The target is the chromosome partitioning protein ParA from Vibrio vulnificus.

Target sequence: MSQNNSSLIGEFSSLDSRIAETEENIRRLNVTLTKTYFHPQYLEHCRGYLAHYETVLEELKSLKKAKDKSKM

Starting antibody Fv, numbered sequentially along each chain: VH: QVQLVQSGAEVKKPGSSVKVSCKASGYNFTSSPISWVRQAPGQGLEWIGGIDPLFDFINYNAKFQGRVTITVDKSTTTAYMELSSLRSEDTAVYFCAREDLSLKIDGFDVWGQGTTVTVSS VL: DIQMTQSPSSLSASVGDRVTITCKASQSVSKYLAWYQQKPGKAPKFLIYAASTRASGVPDRFSGSGSGTDFTLTISSLQPEDFATYFCQQLYGSTQTFGQGTKLEIK

Folding the sequences together gives this model.
Amino acid sequence: MSQNNSSLIGEFSSLDSRIAETEENIRRLNVTLTKTYFHPQYLEHCRGYLAHYETVLEELKSLKKAKDKSKM
Amino acid sequence: QVQLVQSGAEVKKPGSSVKVSCKASGYNFTSSPISWVRQAPGQGLEWIGGIDPLFDFINYNAKFQGRVTITVDKSTTTAYMELSSLRSEDTAVYFCAREDLSLKIDGFDVWGQGTTVTVSS
Amino acid sequence: DIQMTQSPSSLSASVGDRVTITCKASQSVSKYLAWYQQKPGKAPKFLIYAASTRASGVPDRFSGSGSGTDFTLTISSLQPEDFATYFCQQLYGSTQTFGQGTKLEIK
């Protein structure tokens, strides 16, 4: 019925796999943001993507929680 | 094992372009930036630019701005560097290198084998 | 751009010698300084990062020190496999730059 998120979800074999990848992107971006050298535009892009992936992770965990409940 | 494998040597005429490829394997391609560095015969290392494939952020050395294009193909985990309007002083070995961000390392920990580009009449 | 100047440009030393190579930045790069070893016909090999931290697999005879503008690479007891050219690199600025290199020849 709905196709709004099909391409993003359809590229992963499981919600666990997508959660793990998103967690790794967040970890990597947090490492990048600890650097003190001066790339303000690059660091601003990193901050934007960090916020985005934190939102995506929250959504994926909600979907997994709902999926796990439906199997009870 | 982490590996960067580059395309073969090129001989070019002045005024033409060259495109060098760098195939990455053994790690998550989008987790680390890739840079391009060249070394003219008997000379030191010169940074050309780099790309963060996570969101395609590109930074060029101003010296090459306007003549260089750095791209990635995520489906083949391959980075490319194209240098146009070639001159004899562009004769060099061209390297790709990655910066490993997993351990807060500030440096290029893995290098490709190099691609010799010779620009001659 | 931040200029990196290495001294000396070349030197000769004997096996067992203590060797020191310096790298000076035109402005502070904090601790964002790496060292590389390069043998003829090969890609550079990662030695030192964050001015003083050895990369994985690098022998403990290699050490780095410094912060700001003045940095040193020290080989405490030179081995035959250590003859090579050594480069410093700053990663503080938006344009990354290397020193011109120091060629180490073994007598």

Every structure and binding outcome here is computed, and none has been measured.

The first variant combines VH S102E and VH D106Q. The serine's backbone hydrogen-bonds to target R27, and the aspartate forms a salt bridge with target K35. Predicted affinity falls sharply, and the model finds no reliable way to dock the antibody. A bulkier, charged residue at VH 102 or the missing salt bridge could contribute, but their effects can't be separated.

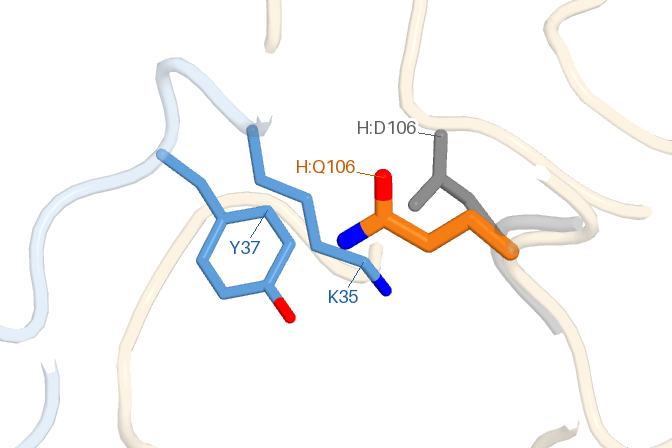
VH D106Q laid onto the earlier design's pose near target K35 and Y37, with the old side chain gray, the new one orange and target residues blue. Each close-up shows one of several predicted models, with close polar atoms joined by dashes; the text counts only contacts that most of the models share.

Next come VH L54I and VH L101R. Both leucines rest against target R28, and VH L54 also touches target N25, L29 and Y53. This is a far poorer predicted binder, with no trustworthy pose. An arginine beside target R28 may be repelled, and isoleucine's branch near the backbone may fit badly.

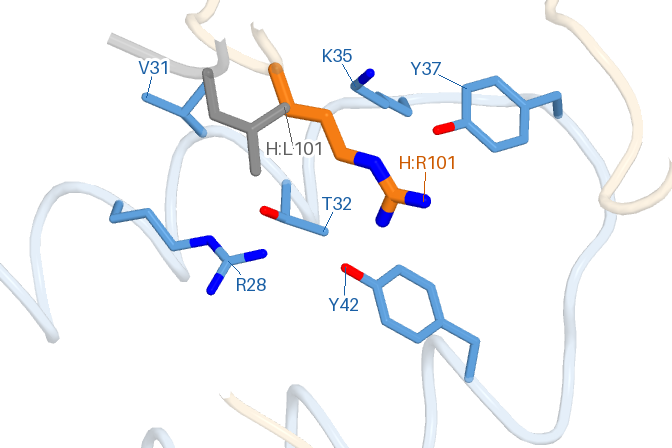
VH L101R laid onto the earlier design's pose, among target R28, T32, K35 and Y42.

VH P33F replaces a CDR-H1 proline that only grazes target R28 and Y42. Predicted affinity rises substantially, and this becomes the baseline. The phenylalanine itself just brushes target Y42. Elsewhere, VH S31 now meets target R28 and the backbone of VH L101 hydrogen-bonds to target T32, while VH K104 leaves target V31. The benefit is probably indirect, through the way the loops settle.

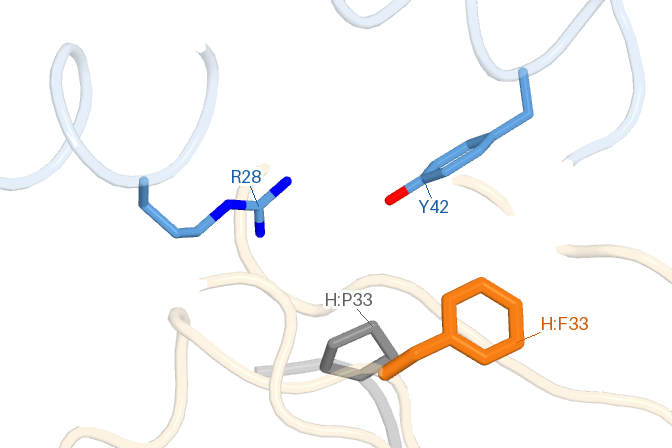
VH P33F beside target R28 and Y42.

VH F55V arrives with VL S94A. The phenylalanine lies against target Y42, H45, C46 and Y49, and the serine against target H39. The pair is predicted to bind more tightly, so both changes join the baseline. The valine still touches target H45 and Y49 and adds a backbone hydrogen bond to that histidine, while the alanine hardly reaches target H39. A smaller side chain may let CDR-H2 approach the helix, though either change could carry the gain.

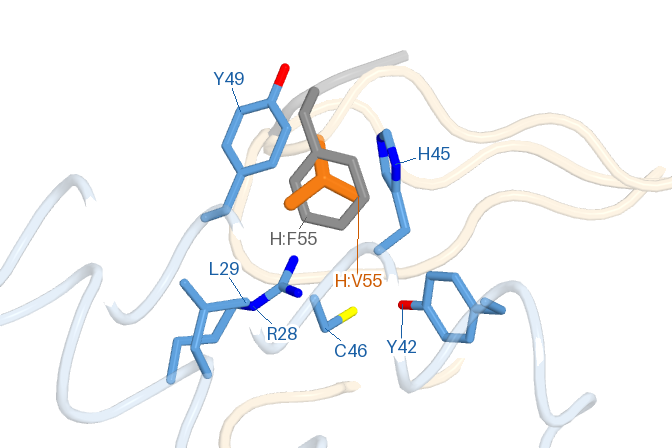
VH F55V with target Y42, H45, C46 and Y49.

VH F57E puts an acid in place of a ring that contacts target Q41, Y42 and H45. It underperforms in silico. The glutamate no longer reaches target Q41, and VH I105 loses a backbone hydrogen bond to target K35. A broad aromatic face likely covers this helix better than a carboxylate does.

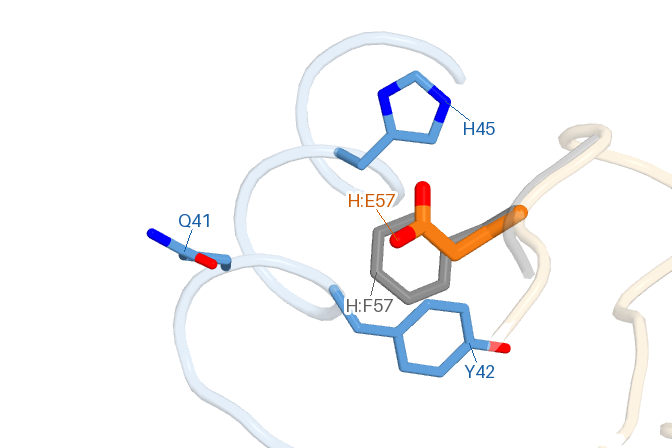
VH F57E against target Q41, Y42 and H45.

Another variant pairs VH L54R with VH I105M. The leucine sits among target N25, R28, L29 and Y53, and the isoleucine's backbone bonds to target K35. Together they are predicted to impair binding severely, and no dependable complex emerges. Placing a positive charge in a partly nonpolar site next to target R28 is a plausible cause, although the methionine may share the blame.

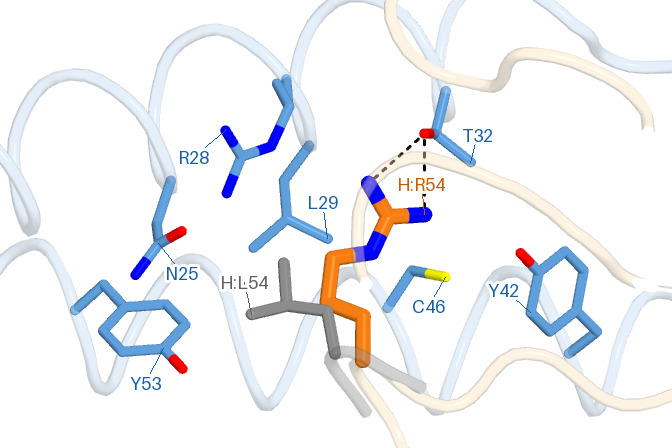
VH L54R among target N25, R28, L29 and Y53.

VH D52N neutralizes an aspartate that forms a salt bridge with target R28 and both touches and hydrogen-bonds to target Y42. Predicted affinity falls steeply, leaving the pose uncertain. Asparagine is almost the same size and can still make hydrogen bonds, so the negative charge appears to be what matters.

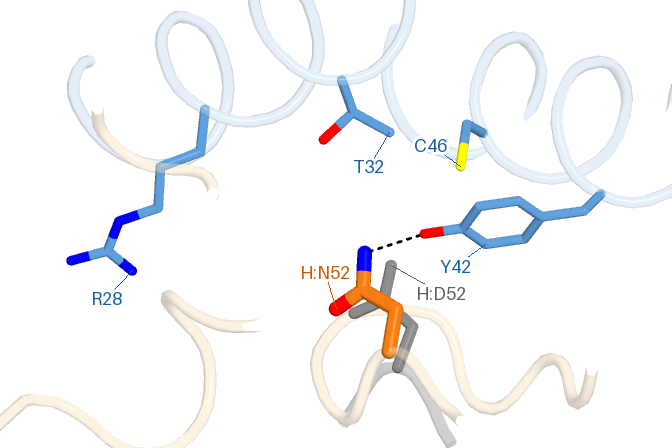
VH D52N near target R28, T32, Y42 and C46.

In CDR-H1, VH S31K and VH F33G replace residues that now lean on target R28 and Y42, respectively. The variant is predicted to bind more weakly. The lysine gains a salt bridge to target E24 but comes close to the positive charge of target R27, and the glycine makes no lasting contact. VH E99 and VL L91 also lose interactions with target Y37. Repulsion, a less supported loop or both may outweigh the new bridge.

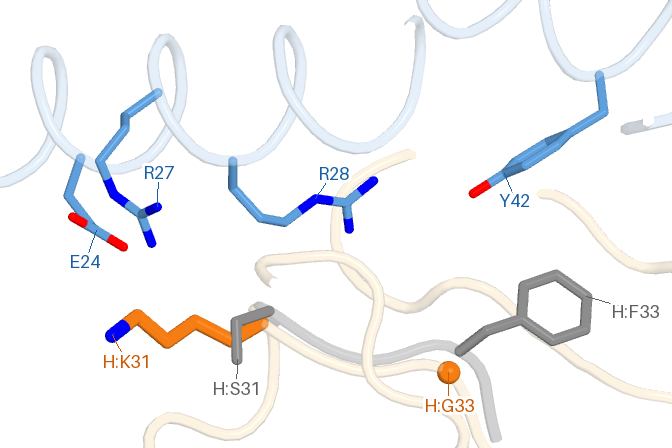
VH S31K and VH F33G with target E24, R27, R28 and Y42.

VH S31I and VH L103E alter the serine against target R28 and a leucine whose backbone bonds to target K35. Predicted affinity is essentially unchanged, and the baseline stays. Both contacts survive, as makes sense at VH 103, where the bond doesn't involve the side chain.

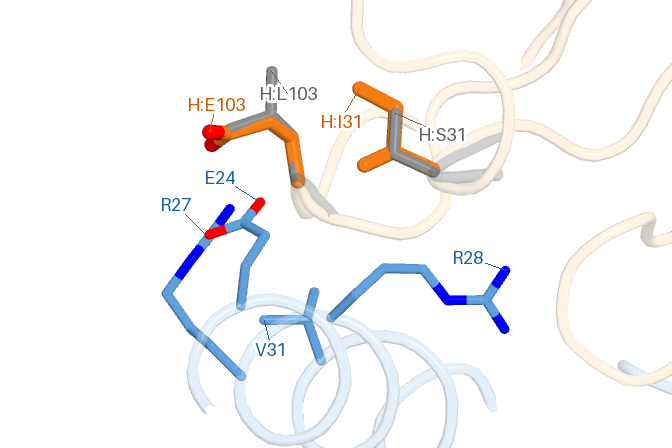
VH L103E and VH S31I near target E24, R27, R28 and V31.

VH S32Q is tried with VL L91W. The serine skims target R28, and the leucine contacts target Y37. The variant roughly ties the baseline in silico and isn't kept. Tryptophan holds on to target Y37, the glutamine finds no steady partner, and CDR-H3 loses some contacts with target T32 and K35. The extra bulk seems to bring no net benefit.

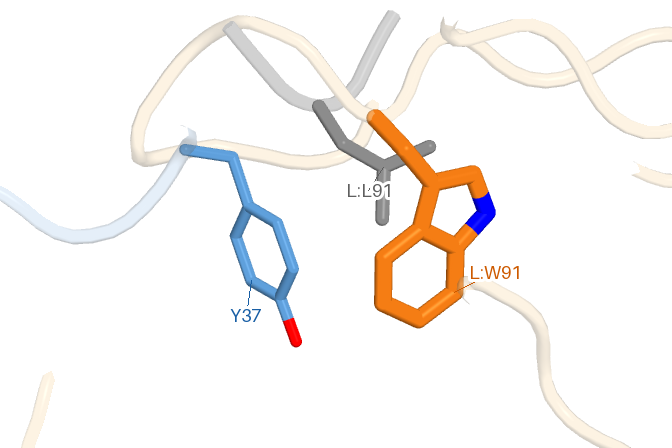
VL L91W beside target Y37.

VH D56S changes a residue in only glancing contact with target Y49. Predicted binding holds level, so the aspartate remains. The serine has no consistent contact, suggesting that this position contributes little.

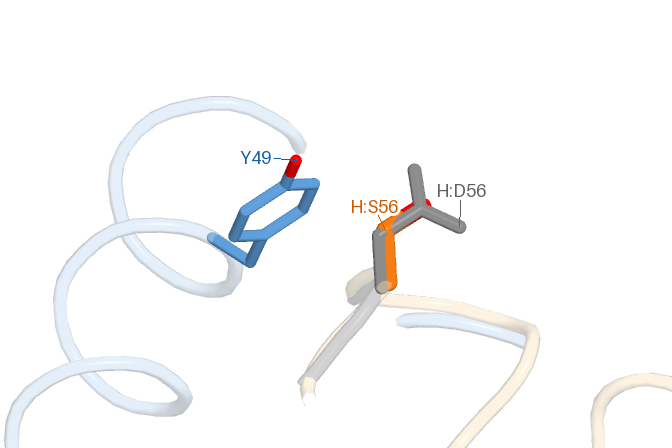
VH D56S near target Y49.

VH L54Y and VL Y32T replace the leucine among target N25, R28, L29 and Y53 and a tyrosine resting on target Y37. The result is a poorer predicted binder. The new VH tyrosine keeps the leucine's neighbors and hydrogen-bonds to target N25, but the VL threonine merely brushes target T36. Amid other gains and losses, VH L101 stops packing against target T32 and F38. Crowding at VH 54 or the missing VL ring could be responsible.

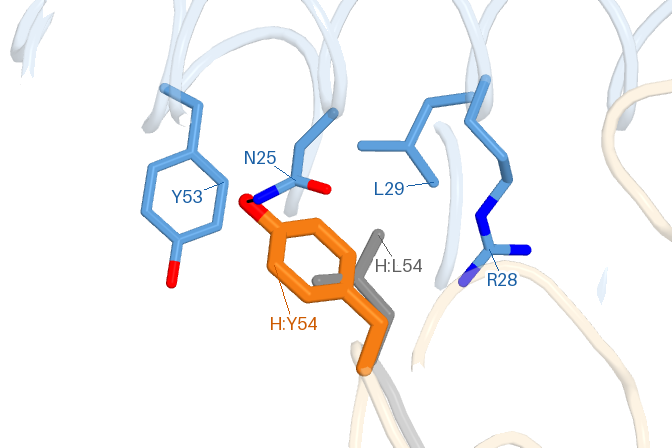
VH L54Y among target N25, R28, L29 and Y53.

VH L54F changes the same leucine, alongside VH S102F, where the serine touches target R28 and bonds through its backbone to target R27. This variant is predicted to bind much more weakly. Both rings retain the packing partners of the old residues, yet the bond to target R27 disappears, as do those from VH L101 to target T32. One or both larger side chains may push CDR-H3 out of position.

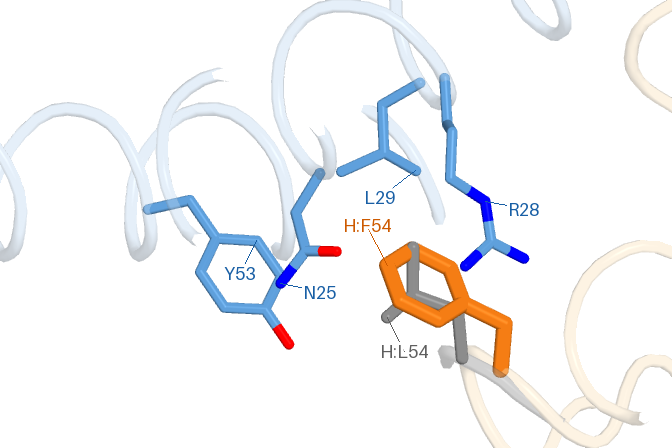
VH L54F with target N25, R28, L29 and Y53.

VH S31N comes with VH D106Y. The serine lies on target R28, while the aspartate forms a salt bridge with target K35 and touches and hydrogen-bonds to target Y37. The variant outperforms the baseline in silico and replaces it. The asparagine adds a hydrogen bond to target E24, and the tyrosine lies against target K35 and Y37. VH E99 and VL Y92 also close in on target Y37, and the VH D100 backbone bonds to target K35. The lost salt bridge may be affordable because VH E99 also pairs with that lysine, though neither change can be credited alone.

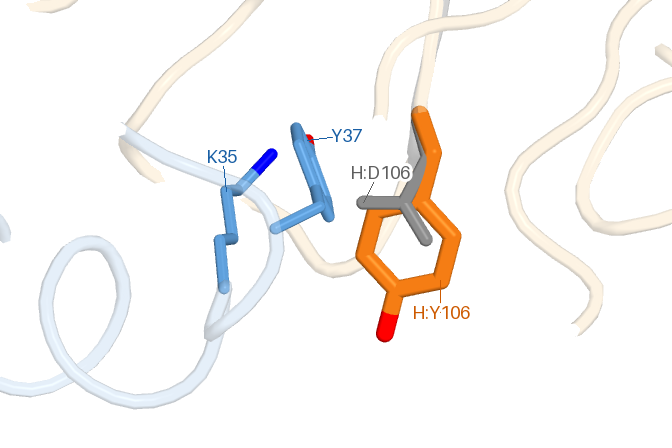
VH D106Y beside target K35 and Y37.

VL Y92F removes the hydroxyl from a ring touching target Y37. Predicted affinity stays about where it was, and the change isn't adopted. Phenylalanine makes the same contact, so the hydroxyl looks dispensable.

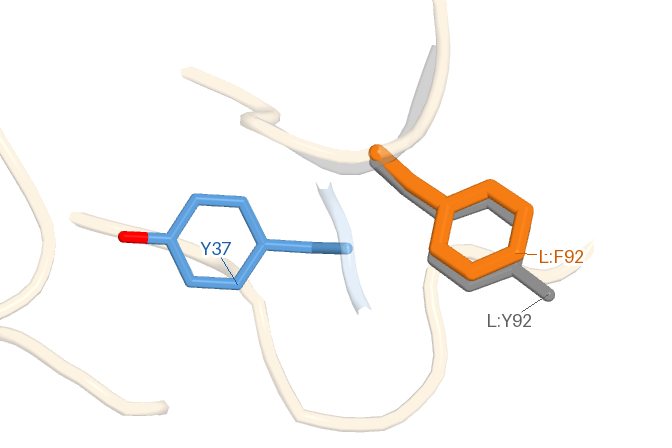
VL Y92F beside target Y37, with the old binder laid onto the new pose.

VH D52V swaps the aspartate that engages target R28 and Y42 for a nonpolar residue. It underperforms badly in silico, with no convincing docked arrangement. Valine's side chain can supply neither the salt bridge nor the hydrogen bond, which supports the idea that this site needs an acid.

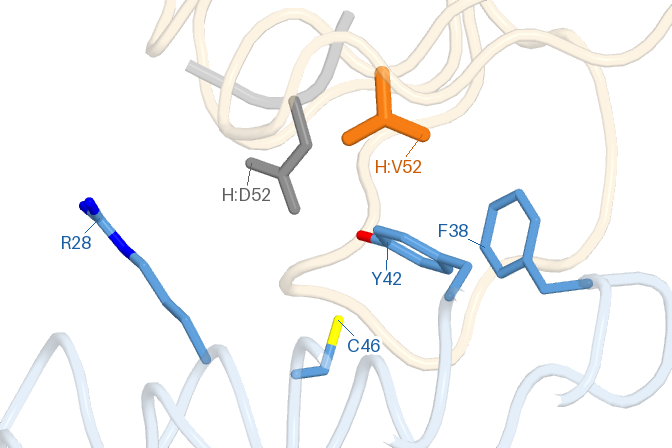
VH D52V near target R28, F38, Y42 and C46.

VH L101W is paired with VL Y92V. The leucine nestles against target R28, T32 and F38 and bonds to that threonine through its backbone, while the tyrosine touches target Y37. Predicted affinity falls a long way. Tryptophan trades target R28 for Y42 and loses the backbone-to-backbone bond with target T32. The valine still reaches target Y37, but VH E99 lets go of it. The large indole may displace CDR-H3, and losing the VL ring could add to the cost.

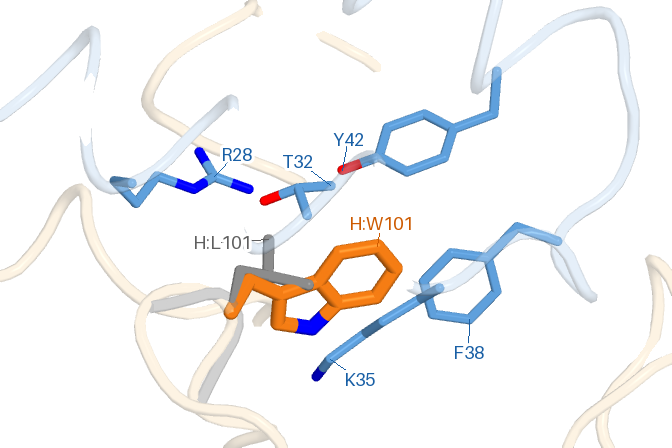
VH L101W among target R28, T32, K35, F38 and Y42.

VH L103W and VL A94M enlarge a leucine whose backbone bonds to target K35 and an alanine now resting on target H39. They are predicted to impair binding. Both local contacts persist, but VH E99 loses its salt bridge to target K35 and its packing with target Y37, and VH L101 no longer packs against target T32. The added bulk seems to disturb other parts of the interface.

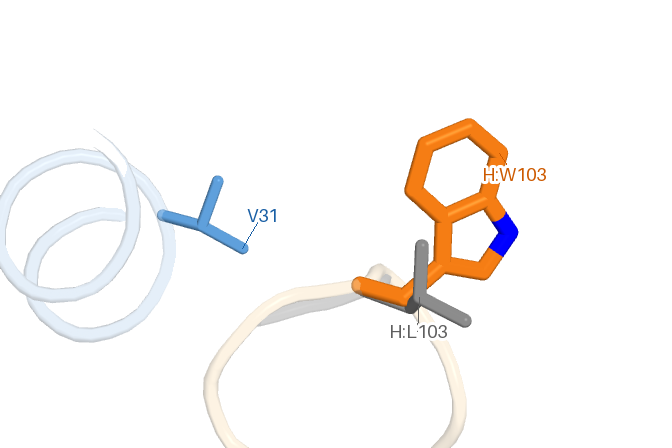
VH L103W near target V31.

The best design overall carries VH S31N, P33F, F55V and D106Y together with VL S94A. It is a far better predicted binder than the start, with a confidently modelled interface.

Final sequence: VH: QVQLVQSGAEVKKPGSSVKVSCKASGYNFTNSFISWVRQAPGQGLEWIGGIDPLVDFINYNAKFQGRVTITVDKSTTTAYMELSSLRSEDTAVYFCAREDLSLKIYGFDVWGQGTTVTVSS VL: DIQMTQSPSSLSASVGDRVTITCKASQSVSKYLAWYQQKPGKAPKFLIYAASTRASGVPDRFSGSGSGTDFTLTISSLQPEDFATYFCQQLYGATQTFGQGTKLEIK

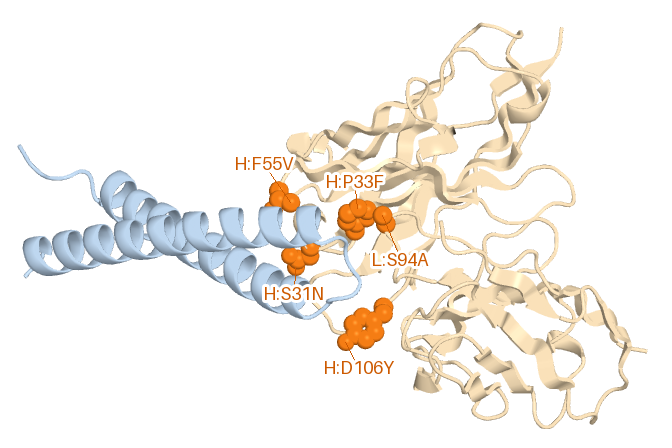
The whole final complex, with the target pale blue, the binder pale orange and side chains that differ from the start as orange spheres.

The predictions favor a binder that holds the target's helices with CDR-H2, and its K35 to H39 loop with CDR-H3 and VL. The clearest preference is for aspartate at VH 52, facing target R28 and Y42. Single changes also support phenylalanine at VH 33 and VH 57, both beside target Y42. Paired changes suggest keeping leucine at VH 54 and VH 101 and a small residue at VH 102, where a close fit appears to protect backbone hydrogen bonds to target R27 and T32.

Around the target loop, the favored arrangement has VH E99 paired with target K35, while VH Y106 and VL Y32, L91 and Y92 surround target Y37. Asparagine at VH 31 and compact residues at VH 55 and VL 94 complete the best predicted combination. VH 32, VH 56 and VL 91 tolerate the substitutions tried, and VL 92 can do without its hydroxyl. The predictions argue against neutralizing VH 52 or making VH 57 acidic and, less directly, against placing positive charges or large rings at VH 54 and VH 101, close to target R28.